The target is YhcG, a putative ABC transporter ATP-binding protein from Bacillales: MIELEHIVKKYGSKRALQDVTLSIPRGKVIGLVGENGSGKSTLLKMMAGLLTPNSGAATFDGEPITRRIAAQIAYMSDTDDFYTYFTVQQLIDFYASQFDDFDVIKAKEIVQFLNVALGARIKSLSKGNRGRVKIAVTLAREADVYLLDEPFSGLDPMVRDDIAKGLIRFTDTERQTVIMSTHEIREVEPLLDDIIVMRGGVVIAHEAVDEIRDFYGMDATSWMVSLFKNQQVERELGK

The starting design is a 76-residue helical minibinder: MSPEEQEIDALVEEAVAGNQGAMDPLFEMVKDSEDLRSGFTSIIVKNLFSSDEFEVNQKLLNTYDEITDRVAKHLQ

The two are predicted to dock like this:
Amino acid sequence: MIELEHIVKKYGSKRALQDVTLSIPRGKVIGLVGENGSGKSTLLKMMAGLLTPNSGAATFDGEPITRRIAAQIAYMSDTDDFYTYFTVQQLIDFYASQFDDFDVIKAKEIVQFLNVALGARIKSLSKGNRGRVKIAVTLAREADVYLLDEPFSGLDPMVRDDIAKGLIRFTDTERQTVIMSTHEIREVEPLLDDIIVMRGGVVIAHEAVDEIRDFYGMDATSWMVSLFKNQQVERELGK
Amino acid sequence: MSPEEQEIDALVEEAVAGNQGAMDPLFEMVKDSEDLRSGFTSIIVKNLFSSDEFEVNQKLLNTYDEITDRVAKHLQ
Repeated sequence: MIELEHIVKKYGSKRALQDVTLSIPRGKVIGLVGENGSGKSTLLKMMAGLLTPNSGAATFDGEPITRRIAAQIAYMSDTDDFYTYFTVQQLIDFYASQFDDFDVIKAKEIVQFLNVALGARIKSLSKGNRGRVKIAVTLAREADVYLLDEPFSGLDPMVRDDIAKGLIRFTDTERQTVIMSTHEIREVEPLLDDIIVMRGGVVIAHEAVDEIRDFYGMDATSWMVSLFKNQQVERELGK
Repeated sequence: MSPEEQEIDALVEEAVAGNQGAMDPLFEMVKDSEDLRSGFTSIIVKNLFSSDEFEVNQKLLNTYDEITDRVAKHLQ
């Protein structure tokens, strides 16, 4: 369980996170939704122990999140500078040397499932195949939590479908939690248990998809329109 | 985005700019397609995330409400 309490993160004068309080349970597939610059990547990096808050507390199972959390949490960045001089096999070997929980057999299974050759050089792969390799080495870790930063962005529908199938097949959603950030909820909605909406460095909503459907009678995208309607009412009253 | 969603995006931009002539084409594009209705709603949400202007957001919400109301009546 990840707990964030009154998290503030600043970069100079910019407040990337502006008082974030959030509880992440185990065994959920969670969509972290918002535009670029809303704080999604900063929040994921905070949970991954890659960033220290300016104030507030971040804990995992009651213990402060530090750089050592990498033994329990697998983080996949959105960057494309991804060991381009390695073959896929060499990347697998590298991850095995860096992470005690890395499962080489599972990594090869995922790569085969996604139809990428172990002997291929990462430099020579398409963007779609690099995405498949990135997800493979991430999921091959036996982590408690997977933090995926824009795992579907810029990928064609076939590649997105393959990655989604990989997530379903190679994670244990009764025990493991998957948090994936996106700026397009339609790409991920069928996978999700919960949606967290970020805007301007704050969390503006956290809802279960089943509650959105059953209680509000809407899909997630229409429900997000209702969030903005509420914000407009608040702004009108405050003027 | 698909070519159809690109056209929807342009029509939403026209509607927000005050061009009421965008409403009938928007409705005609989405009235019989669940995929295009989903795309329209996603475009509205994207613009609401991107905008900090009260009046722009109000026009986006009005456009959304008008189109969805017309679609609901059409599908009855």

The site combines a helical stretch of the target, from Thr221 to Glu236, with strand residues Val197 to Arg199, loop residues Gly34, Glu35 and Glu184, and nearby Arg186. It offers hydrophobic side chains (Met224, Val225 and Phe228) among many charged ones. The binder meets it mainly with helix 3, helix 4 and the loop between them.

All structures and changes in binding here come from computation, not experiment. Each step edits the best design so far, called the parent.

Problem: What does leucine in place of Phe54, on the binder's helix 4, do?

Solution: Predicted affinity is about the same. Phenylalanine lies against the target's Gln232, Arg235 and Glu236. Leucine packs only against Arg235 and keeps a backbone hydrogen bond to Gln232, so the ring's wider reach seems to add little. The parent stays.

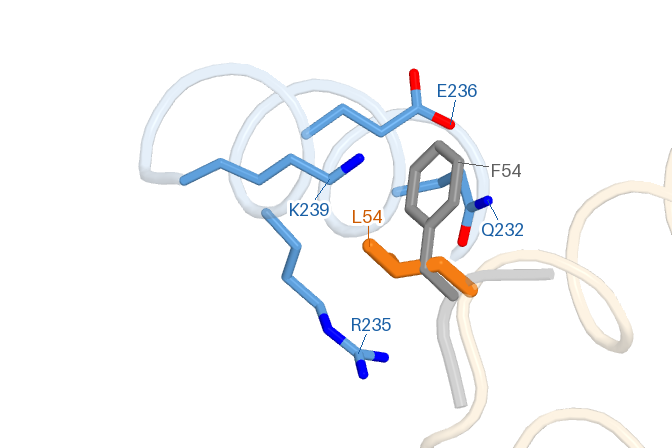
Leucine in place of Phe54, with the old side chain in gray, the new one in orange, and the target's Gln232, Arg235 and Glu236 in blue. The close-ups each come from a single predicted structure, whose polar contacts are dashed; the text counts only contacts that most of the models share.

Problem: How does methionine fare in place of Phe49, on helix 3?

Solution: Predicted affinity is higher. The ring touches the target's Gly34, Glu35, Val197, Arg199 and Phe228. Methionine keeps Gly34 and Phe228, reaches Met224 and makes a backbone hydrogen bond to Arg199. A flexible hydrophobic chain may fit between strand and helix more easily than a rigid ring. Met49 is carried forward.

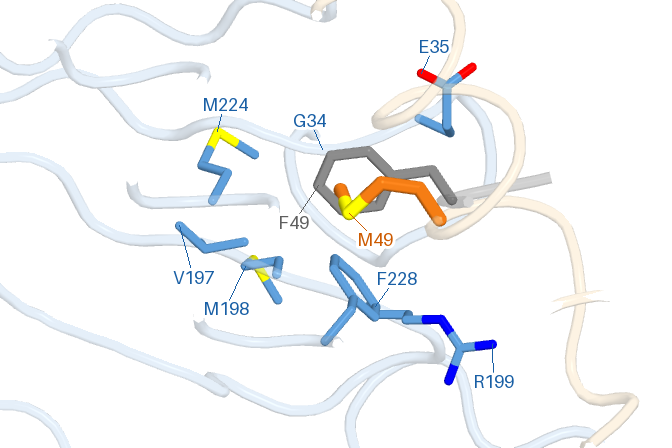
Methionine in place of Phe49, among the target's Gly34, Arg199, Met224 and Phe228.

Problem: What if helix 3 takes aspartate in place of Ser38 and glutamine in place of Lys46?

Solution: The pair lowers predicted affinity and is dropped. Ser38 only grazes the target's Arg186, while aspartate puts a negative charge near the target's Asp219. Position 46 trades contact with the target's Glu35 for a hydrogen bond to Glu184. Either charge repulsion or the loss of lysine from an acidic neighborhood could be responsible.

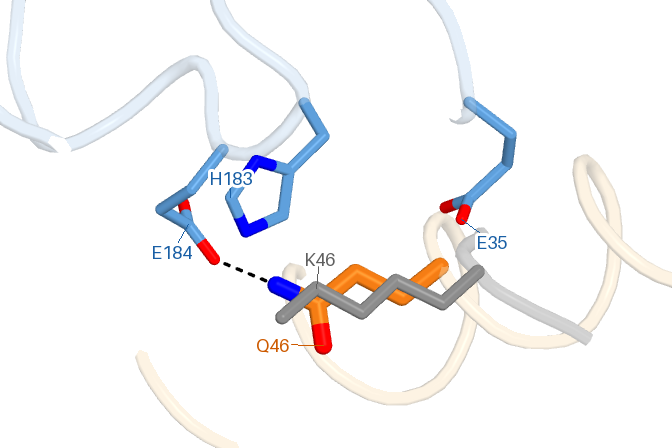
Glutamine in place of Lys46, near the target's Glu35, His183 and Glu184.

Problem: What comes of glutamine in place of Asn57, on helix 4?

Solution: The design gains predicted affinity. Asparagine rests on the target's Gln232, whereas glutamine, one carbon longer, reaches Phe228. The binder's Leu48, Met49 and Leu61 also gain packing against the target's Val225, Arg199 and Phe228, respectively. Closer seating may outweigh the loss of contact with the target's Gly34 and of backbone hydrogen bonds to its Gln232 and Arg235. Gln57 joins the parent.

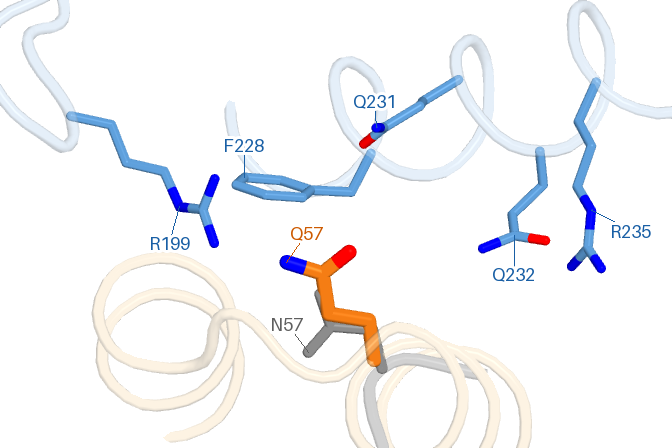
Glutamine in place of Asn57, beside the target's Phe228, Gln231 and Gln232.

Problem: Does lysine in place of Ser50, on helix 3, make a difference?

Solution: Predicted affinity holds level, and serine stays. Lysine lies against the target's Glu35, which serine hardly reaches, but no salt bridge appears despite their opposite charges. The binder's Gln57 also slips off the target's Phe228.

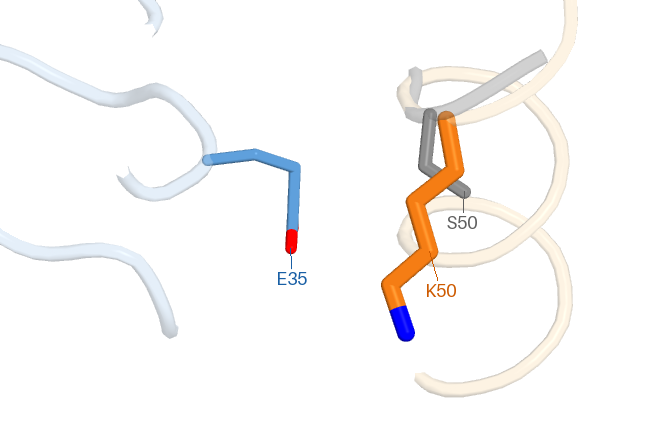
Lysine in place of Ser50, next to the target's Glu35.

Problem: What happens with phenylalanine back in place of Met49?

Solution: Predicted affinity is lower, so Met49 remains. Both side chains touch the target's Glu35, Val197, Arg199, Met224 and Phe228. Elsewhere, the binder's Ser42 gains a hydrogen bond to the target's Arg186, and Gln57 leaves the target's Phe228. These contacts do not clearly explain the result, but methionine is now favored in two different backgrounds.

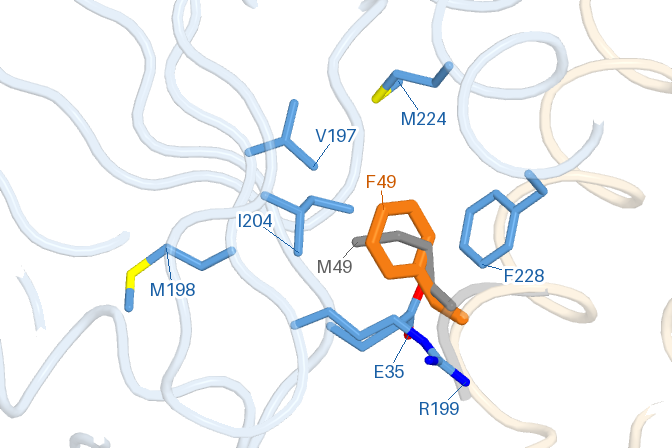
Phenylalanine in place of Met49, among the target's Glu35, Val197, Arg199, Met224 and Phe228.

Problem: How about alanine in place of Leu48, on helix 3, with leucine in place of Asp65, on helix 4?

Solution: Predicted affinity is far lower, and neither edit is kept. In the parent, Leu48 covers the target's Val225 and Phe228, and Asp65 forms a salt bridge with the target's Lys229. The variant cannot be placed on the target with confidence. It gives up both hydrophobic bulk and a paired charge, and this step cannot separate their effects.

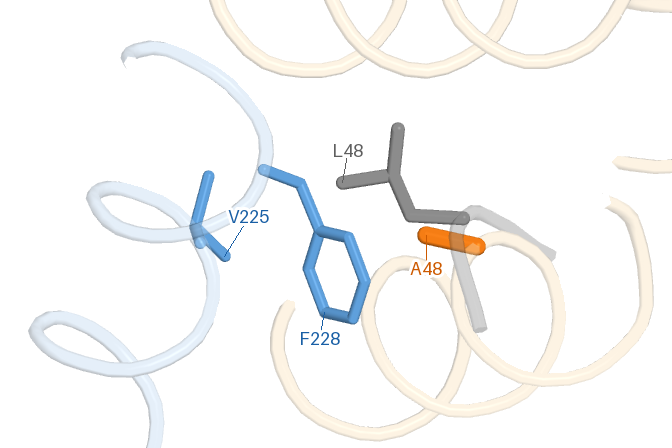
Alanine in place of Leu48, with the target's Val225 and Phe228.

Problem: With Met49 and Gln57 present, what does leucine in place of Phe54 do?

Solution: There is no clear change in predicted affinity. Leucine keeps the ring's contact with the target's Arg235 and gives up the one with Gln232, apparently at little cost. The parent keeps Phe54.

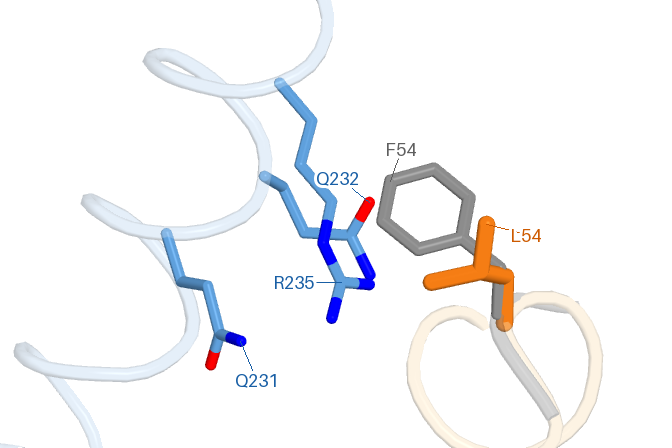
Leucine in place of Phe54, near the target's Gln231, Gln232 and Arg235.

Problem: What follows from leucine in place of Ser42, on helix 3, together with methionine in place of Phe54?

Solution: Lower predicted affinity follows, and the parent stands. Leucine still touches the target's Arg186 and adds Thr221, but lacks serine's hydrogen bond to Glu184. Met54 keeps only the target's Arg235. The binder's Val45, Met49 and Gln57 lose contact with the target's Thr221, Met224 and Phe228, respectively. A bulky nonpolar group may suit the charged surroundings of position 42 poorly, though neither edit is tested alone.

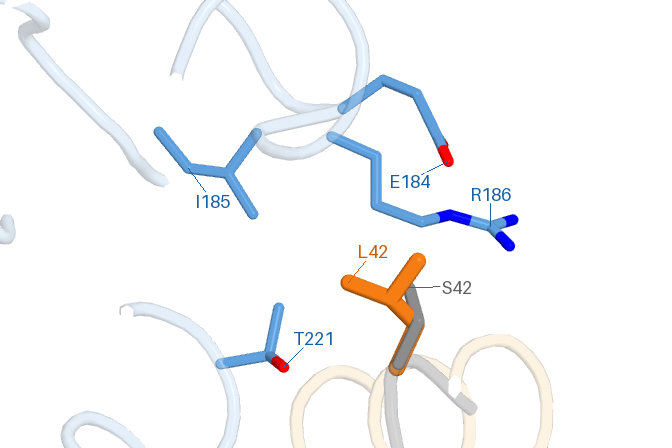
Leucine in place of Ser42, beside the target's Glu184, Arg186 and Thr221.

Problem: What about arginine in place of Ser38, paired with glutamine in place of Lys46?

Solution: Predicted affinity falls, and both edits are set aside. Unlike serine, arginine lies along the target's Arg186 and forms salt bridges with its Glu189 and Asp219. Gln46 hydrogen bonds to the target's Glu184, where lysine only brushes Glu35. Backbone bonds to the target's Gln232 and Arg235 return, though Gln57 loses its contact with the target's Phe228. Such mostly favorable contacts leave the drop unexplained. Both pairs containing Gln46 fare worse, which casts suspicion on it without isolating it.

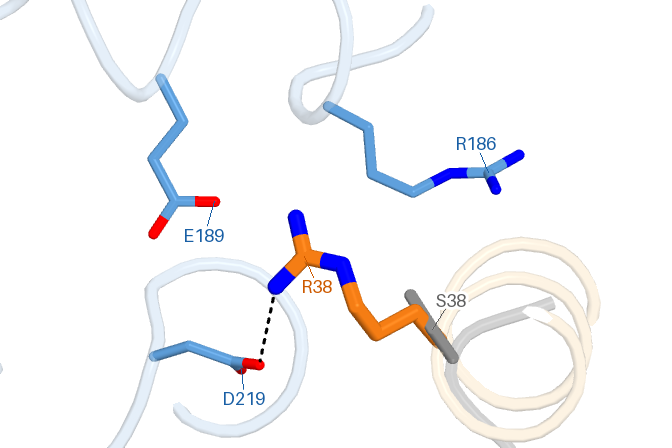
Arginine in place of Ser38, near the target's Arg186, Glu189 and Asp219.

Problem: How does the binder respond to alanine in place of Leu48 and leucine in place of Phe54?

Solution: Its predicted affinity is much lower, so the parent is retained. Alanine still touches the target's Phe228 but falls short of Val225, and the binder's Met49 comes away from the target's Val197 and Arg199, although some contacts form elsewhere. Leu54 keeps the target's Gln232 and Arg235. Since Leu54 alone is neutral in this parent, the likely cause is the hydrophobic packing lost at position 48.

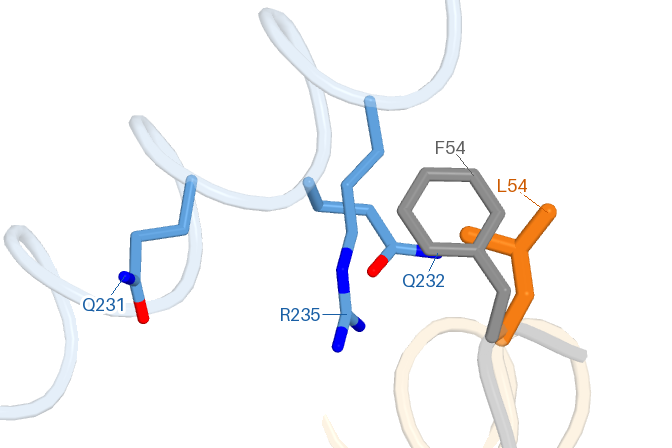
Leucine in place of Phe54, with the target's Gln231, Gln232 and Arg235.

Problem: What is the effect of methionine in place of Tyr64, on helix 4?

Solution: It lowers predicted affinity and is not kept. Tyrosine leans on the target's Val225 and Lys229, while methionine scarcely meets Val225. The binder's Gln57 also loses the target's Phe228. A broad ring probably covers this face of the target helix better than a slim chain.

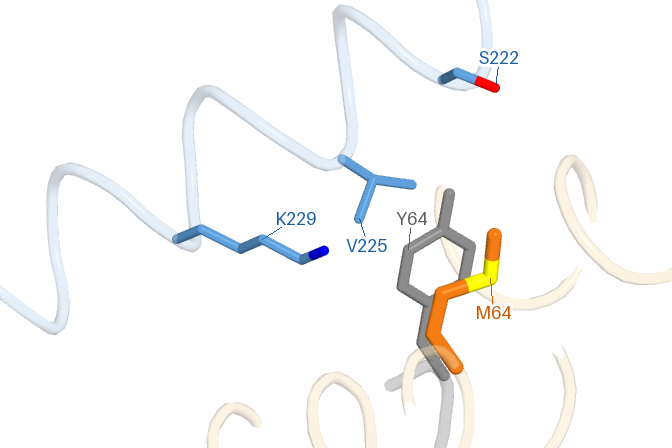
Methionine in place of Tyr64, facing the target's Ser222, Val225 and Lys229.

Problem: What does aspartate in place of Leu48 do?

Solution: Predicted affinity drops steeply, and Leu48 stays. No reliable bound arrangement emerges, so the new contacts are unknown. Leucine sits on the target's Val225 and Phe228, where a short, charged side chain would presumably have to shed water without gaining a polar partner.

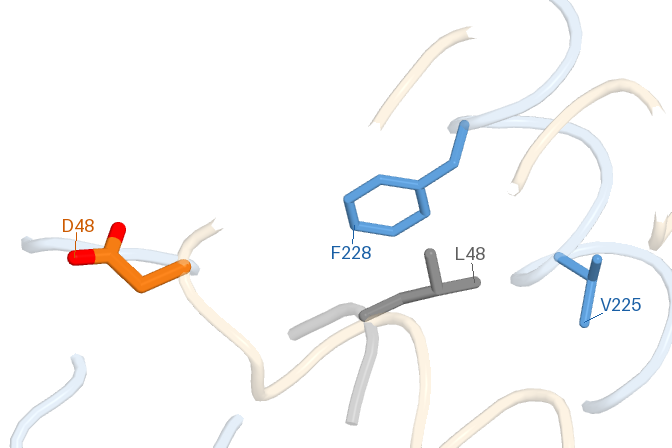
Aspartate in place of Leu48, laid onto the parent's pose beside the target's Val225 and Phe228.

Problem: What if aspartate goes in place of Glu53, in the binder's loop, and tryptophan in place of Tyr64?

Solution: Together they give higher predicted affinity, and both enter the parent. Neither acid at position 53 makes lasting contact with the target. Tryptophan rests on the target's Val225, without tyrosine's contact with Lys229. A larger ring covering Val225 would fit the poorer showing of methionine, but an indirect effect of the loop edit cannot be excluded.

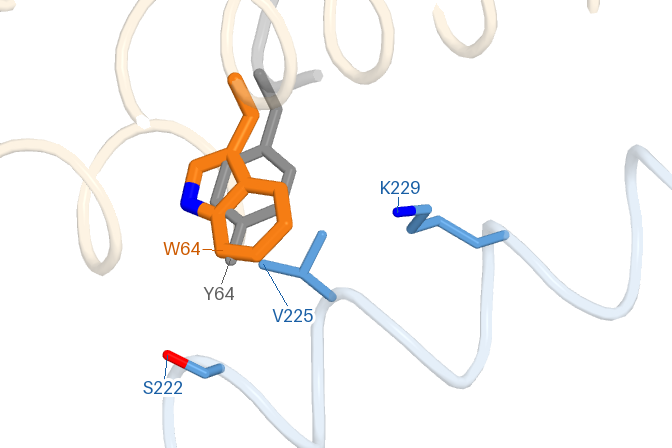
Tryptophan in place of Tyr64, facing the target's Ser222, Val225 and Lys229.

Problem: How does this parent take lysine in place of Ser50?

Solution: Predicted affinity is essentially unchanged, and so is the parent. Lysine again makes fuller contact than serine with the target's Glu35, while the binder's Met49 loses the target's Met224. The changes may cancel, or both may be minor.

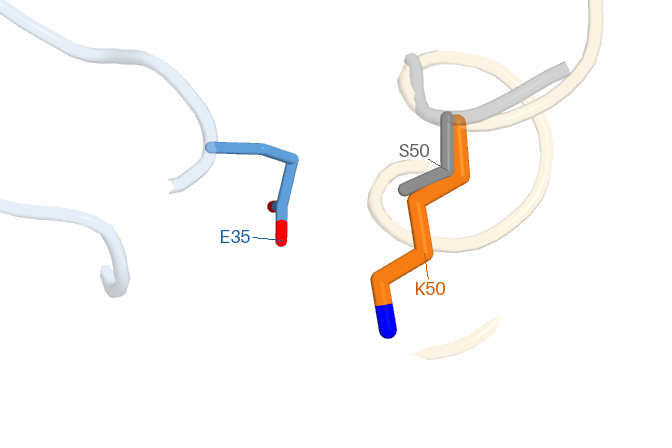
Lysine in place of Ser50, beside the target's Glu35.

Problem: What results from glutamate in place of both Lys46, on helix 3, and Asp52, in the loop?

Solution: The variant has far lower predicted affinity and is discarded. In this parent, Asp52 forms a salt bridge with the target's Arg199, which the longer glutamate only skims despite carrying the same charge. Position 46 stays in marginal contact with the target's Glu35, but now shares its negative charge. The broken bridge, the charge reversal or both could account for the loss.

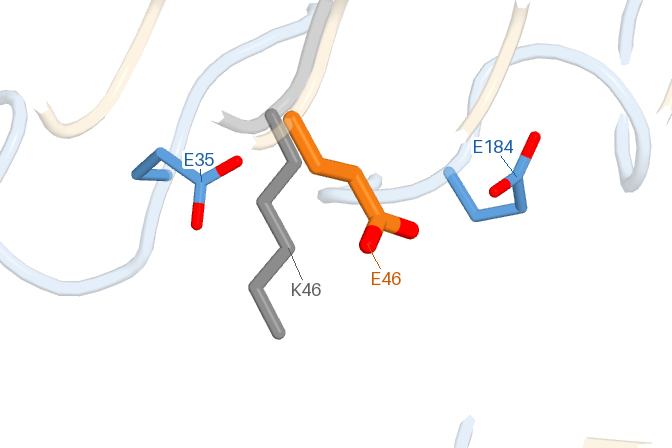
Glutamate in place of Lys46, near the target's Glu35 and Glu184.

Problem: Alongside Asp53 and Trp64, how does leucine fare in place of Phe54?

Solution: Once more, predicted affinity stays about where it is. Either side chain lies against the target's Arg235, and the binder's Gln57 loses a hydrogen bond to the target's Gln232 with no evident penalty. Phe54 is retained.

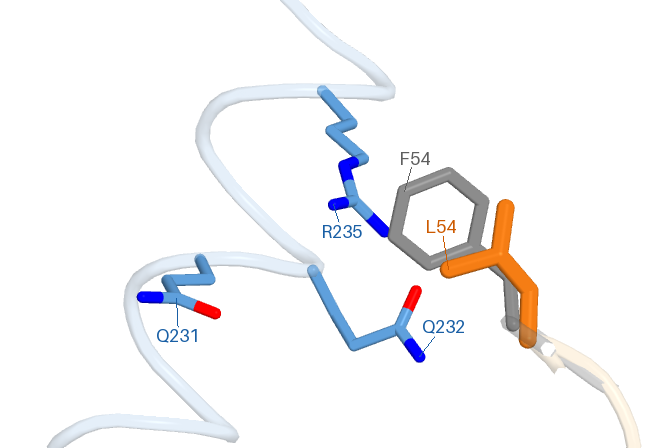
Leucine in place of Phe54, beside the target's Gln231, Gln232 and Arg235.

The best design overall carries Met49, Asp53, Gln57 and Trp64. Its interface is modelled with confidence, and its predicted affinity is far higher than that of the starting design.

Its sequence is: MSPEEQEIDALVEEAVAGNQGAMDPLFEMVKDSEDLRSGFTSIIVKNLMSSDDFEVQQKLLNTWDEITDRVAKHLQ

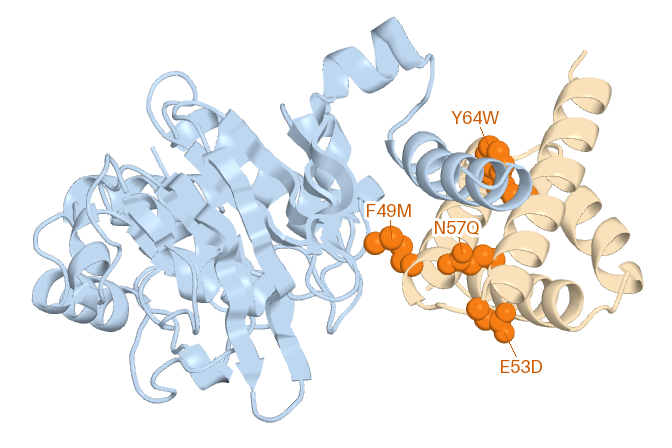
The whole final complex, with the target in pale blue, the binder in pale orange, and side chains that differ from the start as orange spheres.

For this target, the predictions favor a hydrophobic center built on binder positions 48 and 49. Leucine at 48 covers the target's Val225 and Phe228, and methionine, preferred to phenylalanine at 49, spans from the target's strand to its Met224 and Phe228. On helix 4, they favor glutamine over asparagine at 57, where it ends up hydrogen bonded to the target's Gln232, and an aromatic ring at 64 over the target's Val225. Tryptophan does best there, though it is tested only together with Asp53.

Around that center, the favored design keeps its polar partners: Ser42 for the target's Glu184 and Arg186, Asp52 for the target's Arg199, and Asp65 for the target's Lys229, with Lys46 near the target's Glu35. The evidence for these comes only from paired edits. Leucine at 54 and lysine at 50 make little difference. The predictions argue against disturbing the polar rim and, most clearly, against a small or charged side chain at position 48.